# Nanobody against a methyltransferase small domain-containing protein (Negativicutes)

Target, methyltransferase small domain-containing protein: MTEVDLLPRERLDDLVCGGRKIIQRTDEFCFSMDAVLLAHFPRLASRARVLDLGTGAGVIPLLIADEVREIYAVEFNPVQARLAERNAALNGLSEKITVREGDYRDPPALFAPASFDLVFANPPYYPVRSGAVNAGKGRAAARHEITATLADTVRAAAYALPPGGRLAMVHLPERLGEIMLALHAENFAVKRMRLVLPRADRAPNLVLIEAAKGAALRGMRHLPPLIVRGADGGYTEEICRIYGGGI

Binder, starting nanobody: QVQLVESVGGLVQPGDSLRLSCAASGPDFDDYNFAWFRQVPGKEREFVSHIDDKGRTTYADSVEGRFTISRDSAKRTVYLQMNTLAPEDTAAYYCAARNAFSSWGVPPDYYQSWGQGTLVTVSS

Here is the predicted structure of the unmutated complex.
């Protein structure tokens, strides 16, 4: 077992069955299934230059590292950004994953225009209220600055991508109208969409979207829904495959 | 969406225990993670505890060792057992929920649904 120096409020988790490890802060942000599903949603090319907007503890970079050329990960929260760097180093990926602490509401301060092939975004689903700023300075500041809107996220992706570049995003189905408008405003066309259902007979609670910059609006593929659990309450075969088979 | 209703809180003495419950209505109880928050007037809501769909728990430093969050799928209820209460625990306590598949955080803005809140007063 590789010895890991954990700080207070940290835990070490398995990222995928028997795969990489990730350190997370129990009093900050913790990734869940949405990030894992998003990482597996777009087709990855071995030569791709990837940007991860709001990387948190670096979960998506760790999940895709073997499938792409290089990954640039942006995170505003300094605790999370440092944690993402530690996680890249923990897994021997420091030369492939570059972490930048910064606010992607100002993309030119962080990266060159049109410099990526694929952008990932797993933004917060409910914007931070300004009142949260007064609770504990570190956490309050992070929450305050996570107020990047859906529009800000899509705009950052548009800046990062040349025509034909792709944005992969996970979000809430109830906000799909807003998502489509934000994408259209930045000249994205959705090419693939997949609803995620907790069970076959329940309403979807996540939507996975892949959009292409400058593409024609026609031809969107509505993929068969991804069902998380079967009637017995266990994960479906597809979920097990995504998690590397053994869950 | 899931709807949450907290039990009546109370006025207690320092050192006392109190158990809050949160009834969650709706068909998908097992597809949600739950949290307790608390709020002192004039301050922001403060994270207290979280329990995920697999029963794994997380606690704020200020309550760890004294408070226990639990869930009961059969009763569709979330509990907060509060032991060794002190005057600084006086607050309105809120039950909150989010779908279990979304990444979560300590900030209240990660939660989809909220109860009405219930007042717990620990006399000074």
């Amino acid at each position: 077992m590789t010895e890991v120096d954990l700080l207070p409020r940290e835990r070490l988790d398995d990222l995928v069955c028997g795969g990489r490890k990730i350190i997370q802060r129990t009093d900050e942000f913790c990734f869940s299934m949405d990030a894992v599903l998003l990482a597996h949603f777009p087709r990855l090319a071995s030569r791709a230059r990837v940007l991860d907007l709001g990387t948190g503890a670096g979960v998506i970079p760790l999940l895709i590292a073997d499938e792409v050329r290089e990954i640039y990960a942006v995170e505003f929260n300094p605790v999370q950004a440092r944690l993402a760097e530690r996680n890249a180093a923990l897994n021997g990926l420091s030369e492939k994953i570059t972490v930048r602490e910064g606010d992607y509401r100002d993309p030119p301060a962080l990266f060159a225009p049109a410099s990526f092939d694929l952008v990932f975004a797993n933004p917060p689903y409910y914007p931070v209220r300004s009142g949260a700023v007064n609770a504990g300075k570190g956490r309050a500041a992070a929450r305050h600055e996570i107020t990047a809107t859906l529009a800000d996220t899509v705009r950052a992706a548009a800046y990062a991508l040349p025509p034909g570049g792709r944005l992969a995003m996970v979000h809430l189905p109830e906000r799909l109208g807003e998502i489509m408008l934000a994408l259209h405003a930045e000249n994205f066309a959705v090419k693939r969409m997949r609803l995620v259902l907790p069970r076959a007979d329940r309403a979807p609670n996540l939507v996975l979207i892949e959009a292409a910059k400058g593409a024609a609006l026609r031809g969107m593929r509505h993929l068969p829904p991804l069902i998380v659990r079967g009637a017995d309450g266990g994960y479906t075969e597809e979920i097990c495959r995504i998690y590397g088979g053994g869950i | 969406q899931v709807q949450l209703v907290e039990s009546v809180g109370g006025l207690v003495q320092p050192g006392d225990s109190l158990r809050l419950s949160c009834a969650a209505s709706g068909p998908d109880f097992d597809d949600y993670n739950f949290a307790w928050f608390r709020q002192v007037p004039g301050k922001e809501r403060e994270f207290v505890s979280h329990i995920d769909d697999k029963g794994r728990t997380t606690y704020a430093d200020s309550v760890e060792g004294r408070f226990t969050i639990s869930r009961d799928s059969a009763k569709r209820t979330v509990y907060l057992q509060m032991n060794t209460l002190a005057p600084e625990d006086t607050a309105a306590y809120y039950c909150a929920a989010r779908n279990a598949f979304s990444s979560w955080g300590v900030p209240p803005d990660y939660y989809q649904s909220w109860g009405q809140g219930t007042l717990v007063t620990v006399s000074s």

Residues are numbered sequentially along each chain as shown, not by an antibody scheme. The structures and the outcomes below are all computed rather than measured, and no effect described here has been checked in the lab.

## Trial 1: D28E/S102G/G105L

D28E/S102G/G105L was predicted to render the binder less potent at binding the target, so the starting design remained the best design so far. In that design, D28 in CDR1 packed against the target's R202 and formed a salt bridge with it. In CDR3, S102 packed on the target's Y125, while G105 only brushed E28 and F29. The triple variant could not be placed reliably, so its new contacts are unknown. Glycine has no side chain to offer Y125, which may have contributed, but the three swaps were never separated.

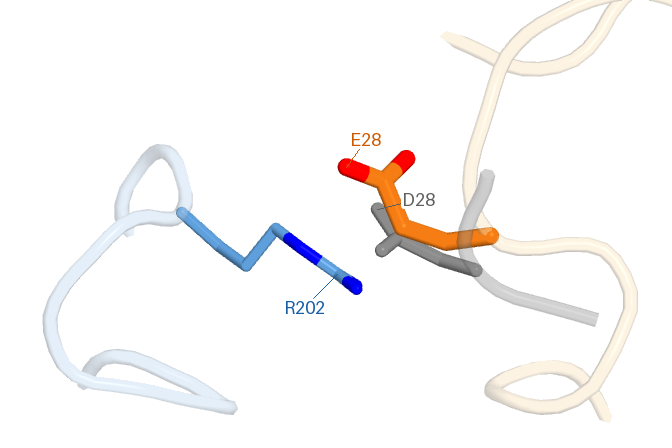
D28E in close-up, with the old side chain gray, the new one orange and the target's R202 blue. The close-ups each come from a single predicted structure, whose polar contacts are dashed; only those that persist from model to model count as bonds in the text.

## Trial 2: F101P/S103T/W104Q

The F101P/S103T/W104Q variant of the binder was predicted to lose affinity, and it was not carried forward. All three swaps fell in the middle of CDR3. F101 packed on the target's M33, P198, N205, L206 and V228, and its backbone bonded to the backbones of M33 and D34. S103 packed on F29 and F31 and hydrogen-bonded with S32 and D34. W104 paired with C30 through the backbone and packed on it. No trustworthy pose emerged for the variant. Proline is smaller than phenylalanine and not aromatic, so it was probably a poor filler for that largely nonpolar patch, though the loss cannot be pinned on one swap.

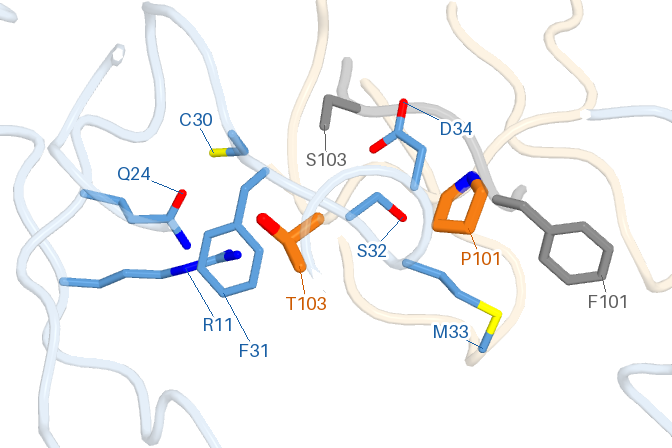
F101P and S103T laid onto the earlier design's pose, with target residues R11, Q24, C30, F31, S32, M33 and D34.

## Trial 3: S102Y

The effect of S102Y on binding was predicted to be favorable, and the variant became the best design so far. The serine in CDR3 had packed only on the target's Y125. The tyrosine kept that contact and also packed on L172, N205 and L206, while its side chain hydrogen-bonded to the backbone of N205. Nearby contacts shifted too: D31 in CDR1 gained a salt bridge with R229 but no longer packed on P198, N99 lost its packing on N205, and F101 lost its packing on L206. The likely reason for the net gain is that a large aromatic side chain with a polar end could cover more of this mixed surface than serine could.

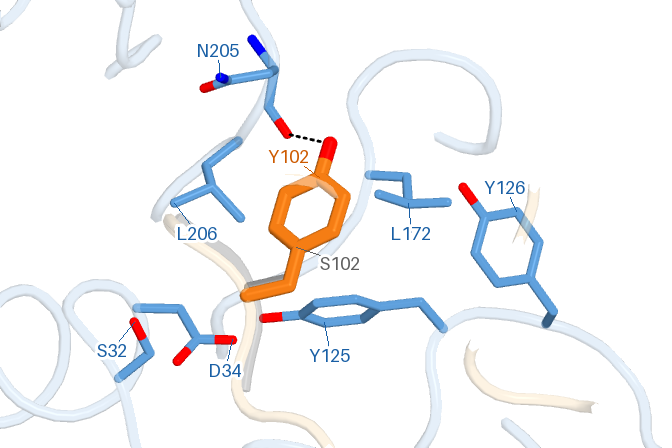
S102Y, with target residues S32, D34, Y125, Y126, L172, N205 and L206.

## Trial 4: G105P

Carrying G105P, the binder was expected to attach to the target far less firmly, and the S102Y design stayed in place. G105 sits in CDR3 and had only passing contact with the target's E28 and F29, so little direct binding was there to lose. The variant's own pose was too uncertain to read. Proline is much more rigid than glycine, and a plausible inference is that the loop needed glycine's flexibility here.

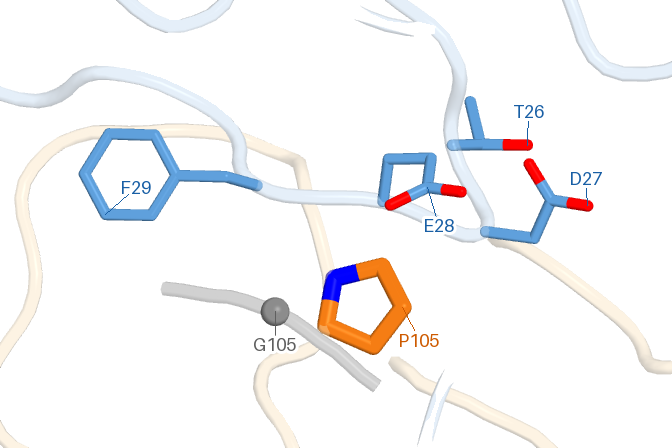
G105P laid onto the earlier design's pose, with target residues T26, D27, E28 and F29.

## Trial 5: D31E/A100D/F101Y

It was the D31E/A100D/F101Y variant whose binding to the target was assessed here, and that binding was predicted to be far weaker than that of the best design so far, which was kept. Before the swaps, D31 in CDR1 formed salt bridges with the target's R199 and R229. In CDR3, the backbone of A100 hydrogen-bonded to S32, and F101 packed on M33, P198, N205 and V228 while its backbone paired with M33 and D34. The replacements' contacts could not be resolved. F101Y put a polar hydroxyl into a mostly nonpolar patch, which may have cost binding, but the share of each swap is unknown.

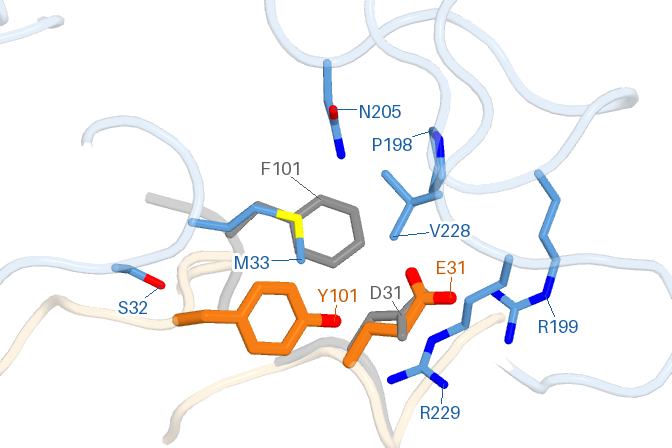
F101Y and D31E laid onto the earlier design's pose, with target residues S32, M33, P198, R199, N205, V228 and R229.

## Trial 6: D53E/Y102L/P107G

D53E/Y102L/P107G was predicted to render the binder less potent at binding the target, and it was dropped. D53 in CDR2 had no lasting target contact in the best design so far, and glutamate made none either. P107 in CDR3 had merely grazed the target's R143, a touch that glycine lost. The clearest change was at position 102: leucine still packed on Y125, L172 and L206, but the packing on N205 and the hydrogen bond to its backbone were gone. Leucine's side chain cannot hydrogen-bond, which probably explains part of the loss, with the other two swaps not ruled out.

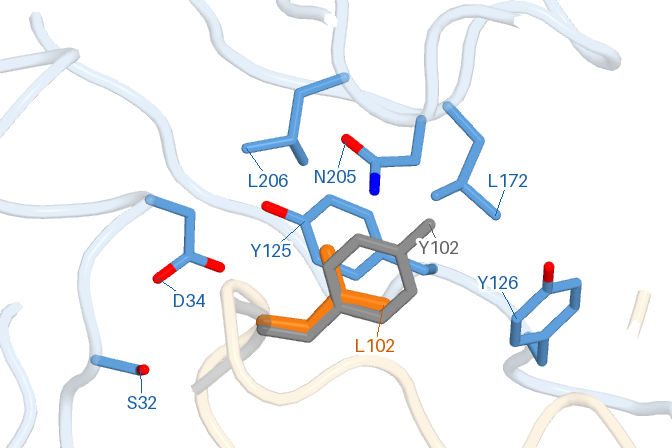
Y102L, with target residues S32, D34, Y125, Y126, L172, N205 and L206.

## Trial 7: S103I

The S103I variant of the binder was predicted to lose a great deal of affinity, so S103 was retained. This CDR3 serine packed on the target's F29 and F31. Its side chain hydrogen-bonded to D34 and to the backbone of S32, and its own backbone also bonded to D34. The isoleucine could not be positioned with confidence. Its side chain is bulkier and cannot form hydrogen bonds, so the serine's polar contacts were probably sacrificed.

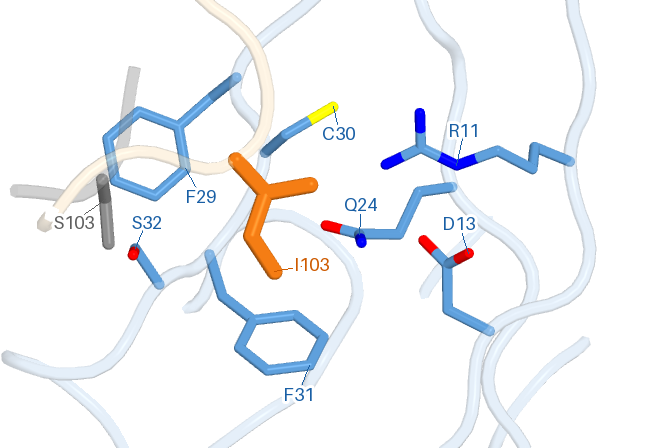
S103I laid onto the earlier design's pose, with target residues R11, D13, Q24, F29, C30, F31 and S32.

## Trial 8: K54W

The effect of K54W on binding was predicted to be detrimental, and the swap was not kept. K54 in CDR2 had only a glancing contact with the target's Y235, and the much larger tryptophan did no better. Elsewhere, D28 began packing on R199, but the backbone hydrogen bond from the binder's Y59 to the target's R9 disappeared. That lost bond may account for some of the decline, since the added aromatic surface found no firm partner.

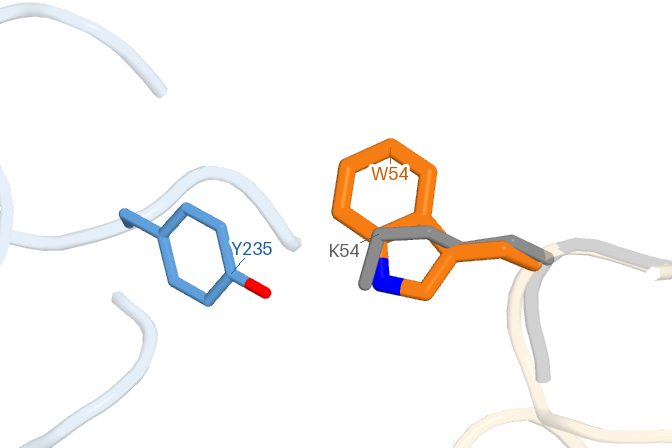
K54W, with target residue Y235.

## Trial 9: P108R

Carrying P108R, the binder was expected to attach to the target with about equal firmness, and the best design so far was left unchanged. P108 in CDR3 had no steady target contact. The arginine ended up near the target's R9, a pairing of like charges, and the whole pose moved. W104 gained packing on P123 and side-chain hydrogen bonds to the backbones of N122 and P123, but lost its backbone pairing with C30. F101 lost its backbone bond to M33, and S103 its packing on F29. The gains and losses may simply have offset one another.

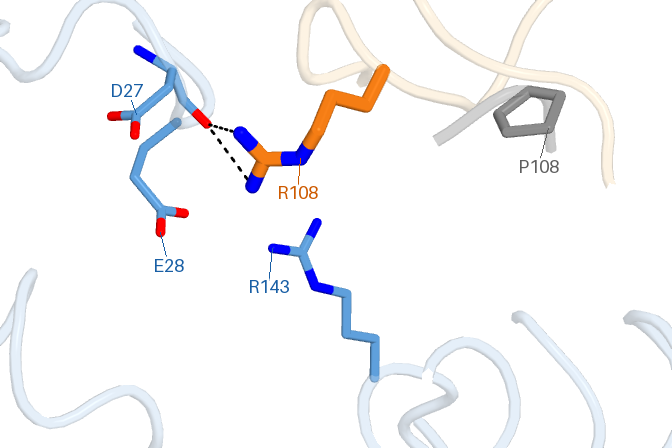
P108R, with the old binder laid onto the new pose and target residues D27, E28 and R143.

## Trial 10: D31G

It was the D31G variant whose binding to the target was assessed here, and that binding was predicted to be far weaker than that of the best design so far, so D31 stayed. The aspartate in CDR1 formed salt bridges with two target arginines, R199 and R229. The glycine variant gave no dependable pose, but glycine has no charge with which to replace those bridges, and that is the likeliest source of the loss.

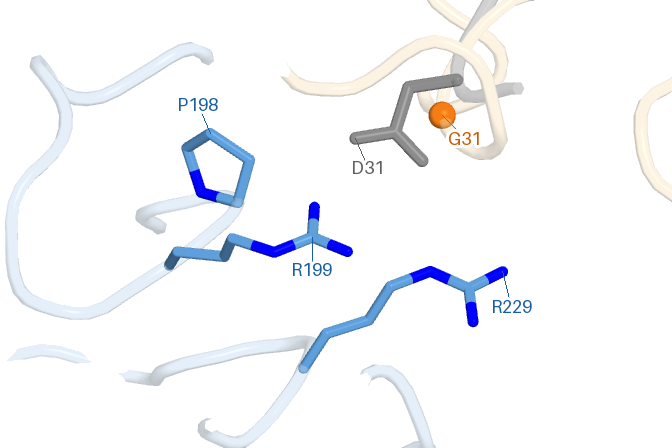
D31G, with target residues P198, R199 and R229.

## Trial 11: W104Y/V106L/D109N

W104Y/V106L/D109N was predicted to render the binder more potent at binding the target, and all three CDR3 swaps were carried forward into the new best design so far. Y104 kept the tryptophan's contacts, packing on the target's C30 and pairing with it through the backbone. L106 packed on D27, as valine had. D109 had only loosely approached Y126, V128, V133 and H144, whereas N109 packed on V128 and its side chain hydrogen-bonded to the backbone of Y126. Elsewhere, D28 packed on R199 and S103 gained a hydrogen bond with N122. The firmer contacts at 109 may have helped, but the trial does not show which swap mattered.

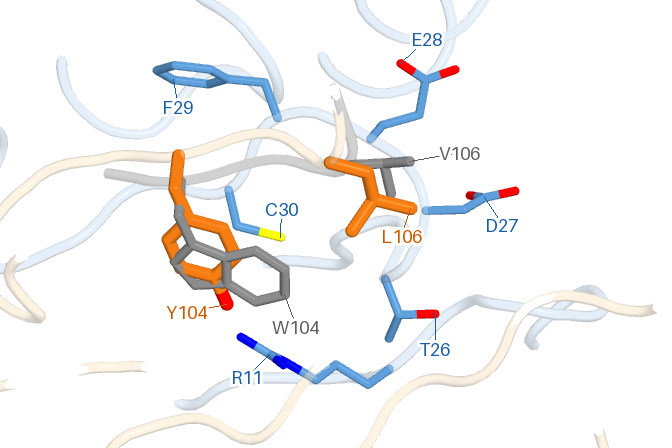
W104Y and V106L, with target residues R11, T26, D27, E28, F29 and C30.

## Trial 12: D31E/F101A/S103T

The D31E/F101A/S103T variant of the binder was predicted to lose a great deal of affinity, and it was set aside. E31 still formed salt bridges, now with the target's R199 and R202 instead of R199 and R229. A101 packed only on P198, losing M33, V228 and the backbone bonds to M33 and D34. T103 held none of the serine's contacts. The pose shifted, R56 in CDR2 lost its salt bridge with D13, and a new one between the binder's R98 and D34 did not make up the difference. Alanine's small side chain probably left much of the F101 patch uncovered, though the swaps came as a set.

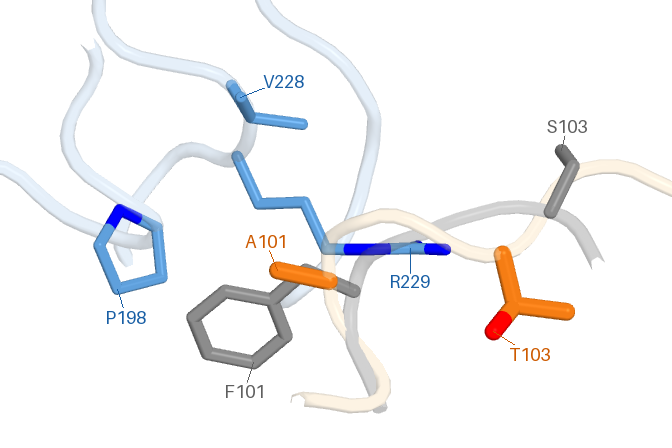
F101A and S103T, with the old binder laid onto the new pose and target residues P198, V228 and R229.

## Trial 13: R98I

The effect of R98I on binding was predicted to be strongly detrimental, so R98 was kept. This residue, at the start of CDR3, had no steady target contact, and neither did the isoleucine. The one recorded change was the loss of the hydrogen bond between S103 and the target's N122. That seems too little to explain so large a drop, and the contacts offer no fuller answer.

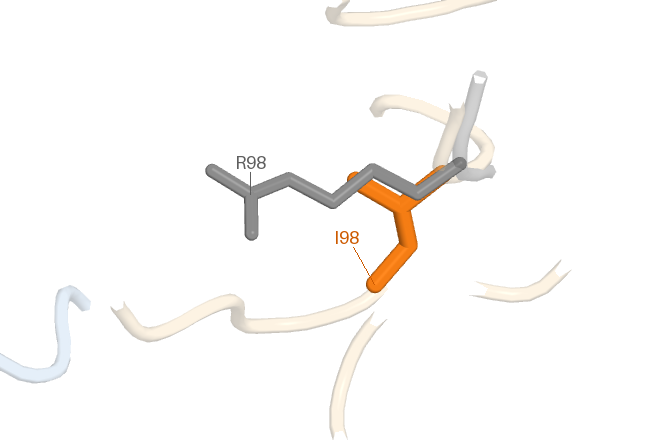
R98I, with no target residue close enough to be drawn.

## Trial 14: Y104E

Carrying Y104E, the binder was expected to attach to the target less firmly, and the tyrosine was retained. Both residues paired with the target's C30 through the backbone, but only the tyrosine also packed on it. Glutamate is charged and lacks an aromatic ring, so it was probably less suited to that packing role.

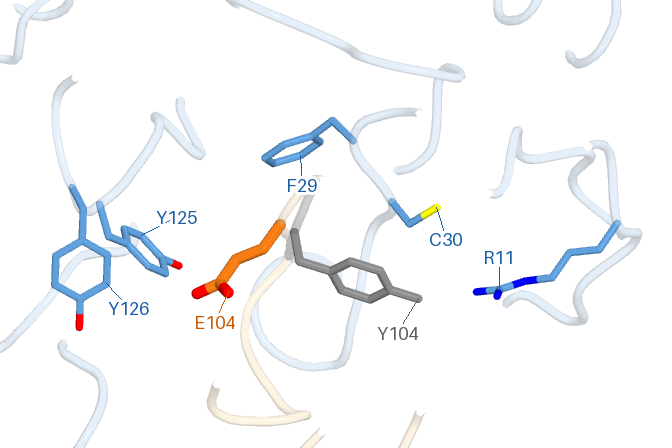
Y104E, with target residues R11, F29, C30, Y125 and Y126.

## The final design

The overall best was the design from trial 11, which combined S102Y with W104Y/V106L/D109N. It was predicted to bind far better than the starting nanobody, with moderate confidence in the modelled interface.

Final design: QVQLVESVGGLVQPGDSLRLSCAASGPDFDDYNFAWFRQVPGKEREFVSHIDDKGRTTYADSVEGRFTISRDSAKRTVYLQMNTLAPEDTAAYYCAARNAFYSYGLPPNYYQSWGQGTLVTVSS

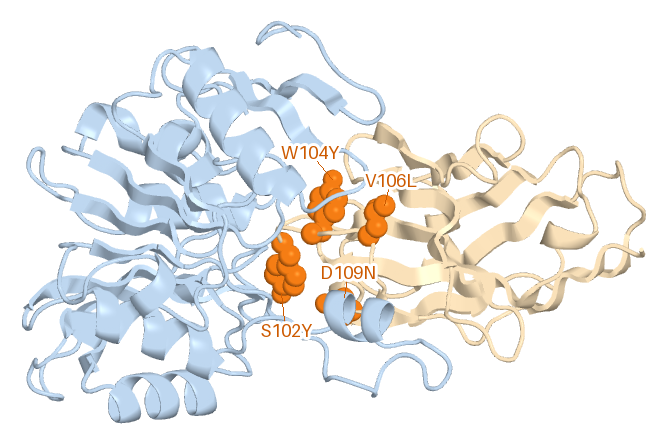
The whole final complex, with the target pale blue, the binder pale orange and the side chains that differ from the start shown as orange spheres.

## What this target wants from a binder

The predictions favor a CDR3 that lies along the target's C30–D34 stretch, supported by acidic residues facing its arginines. At 31, aspartate is the safest choice: removing the charge alone was costly, and glutamate appeared only in losing combinations. D28 also bridges R199 and R202.

Position 102 favors tyrosine, which beat serine in a direct comparison; leucine and glycine fared worse only alongside other swaps. F101 is best left as it is, since proline, tyrosine and alanine all came in weaker sets, though never alone. Position 103 needs a small polar side chain. Serine fits, isoleucine was strongly disfavored, and threonine remains unproven because it was only tested in company.

At 104, tyrosine is preferred to glutamate, but its advantage over tryptophan was not isolated. The same doubt covers leucine at 106 and asparagine at 109. The predictions also advise against proline at 105, tryptophan at 54 and the loss of R98, even though none of those positions held a firm target contact. Arginine at 108 brought no clear benefit.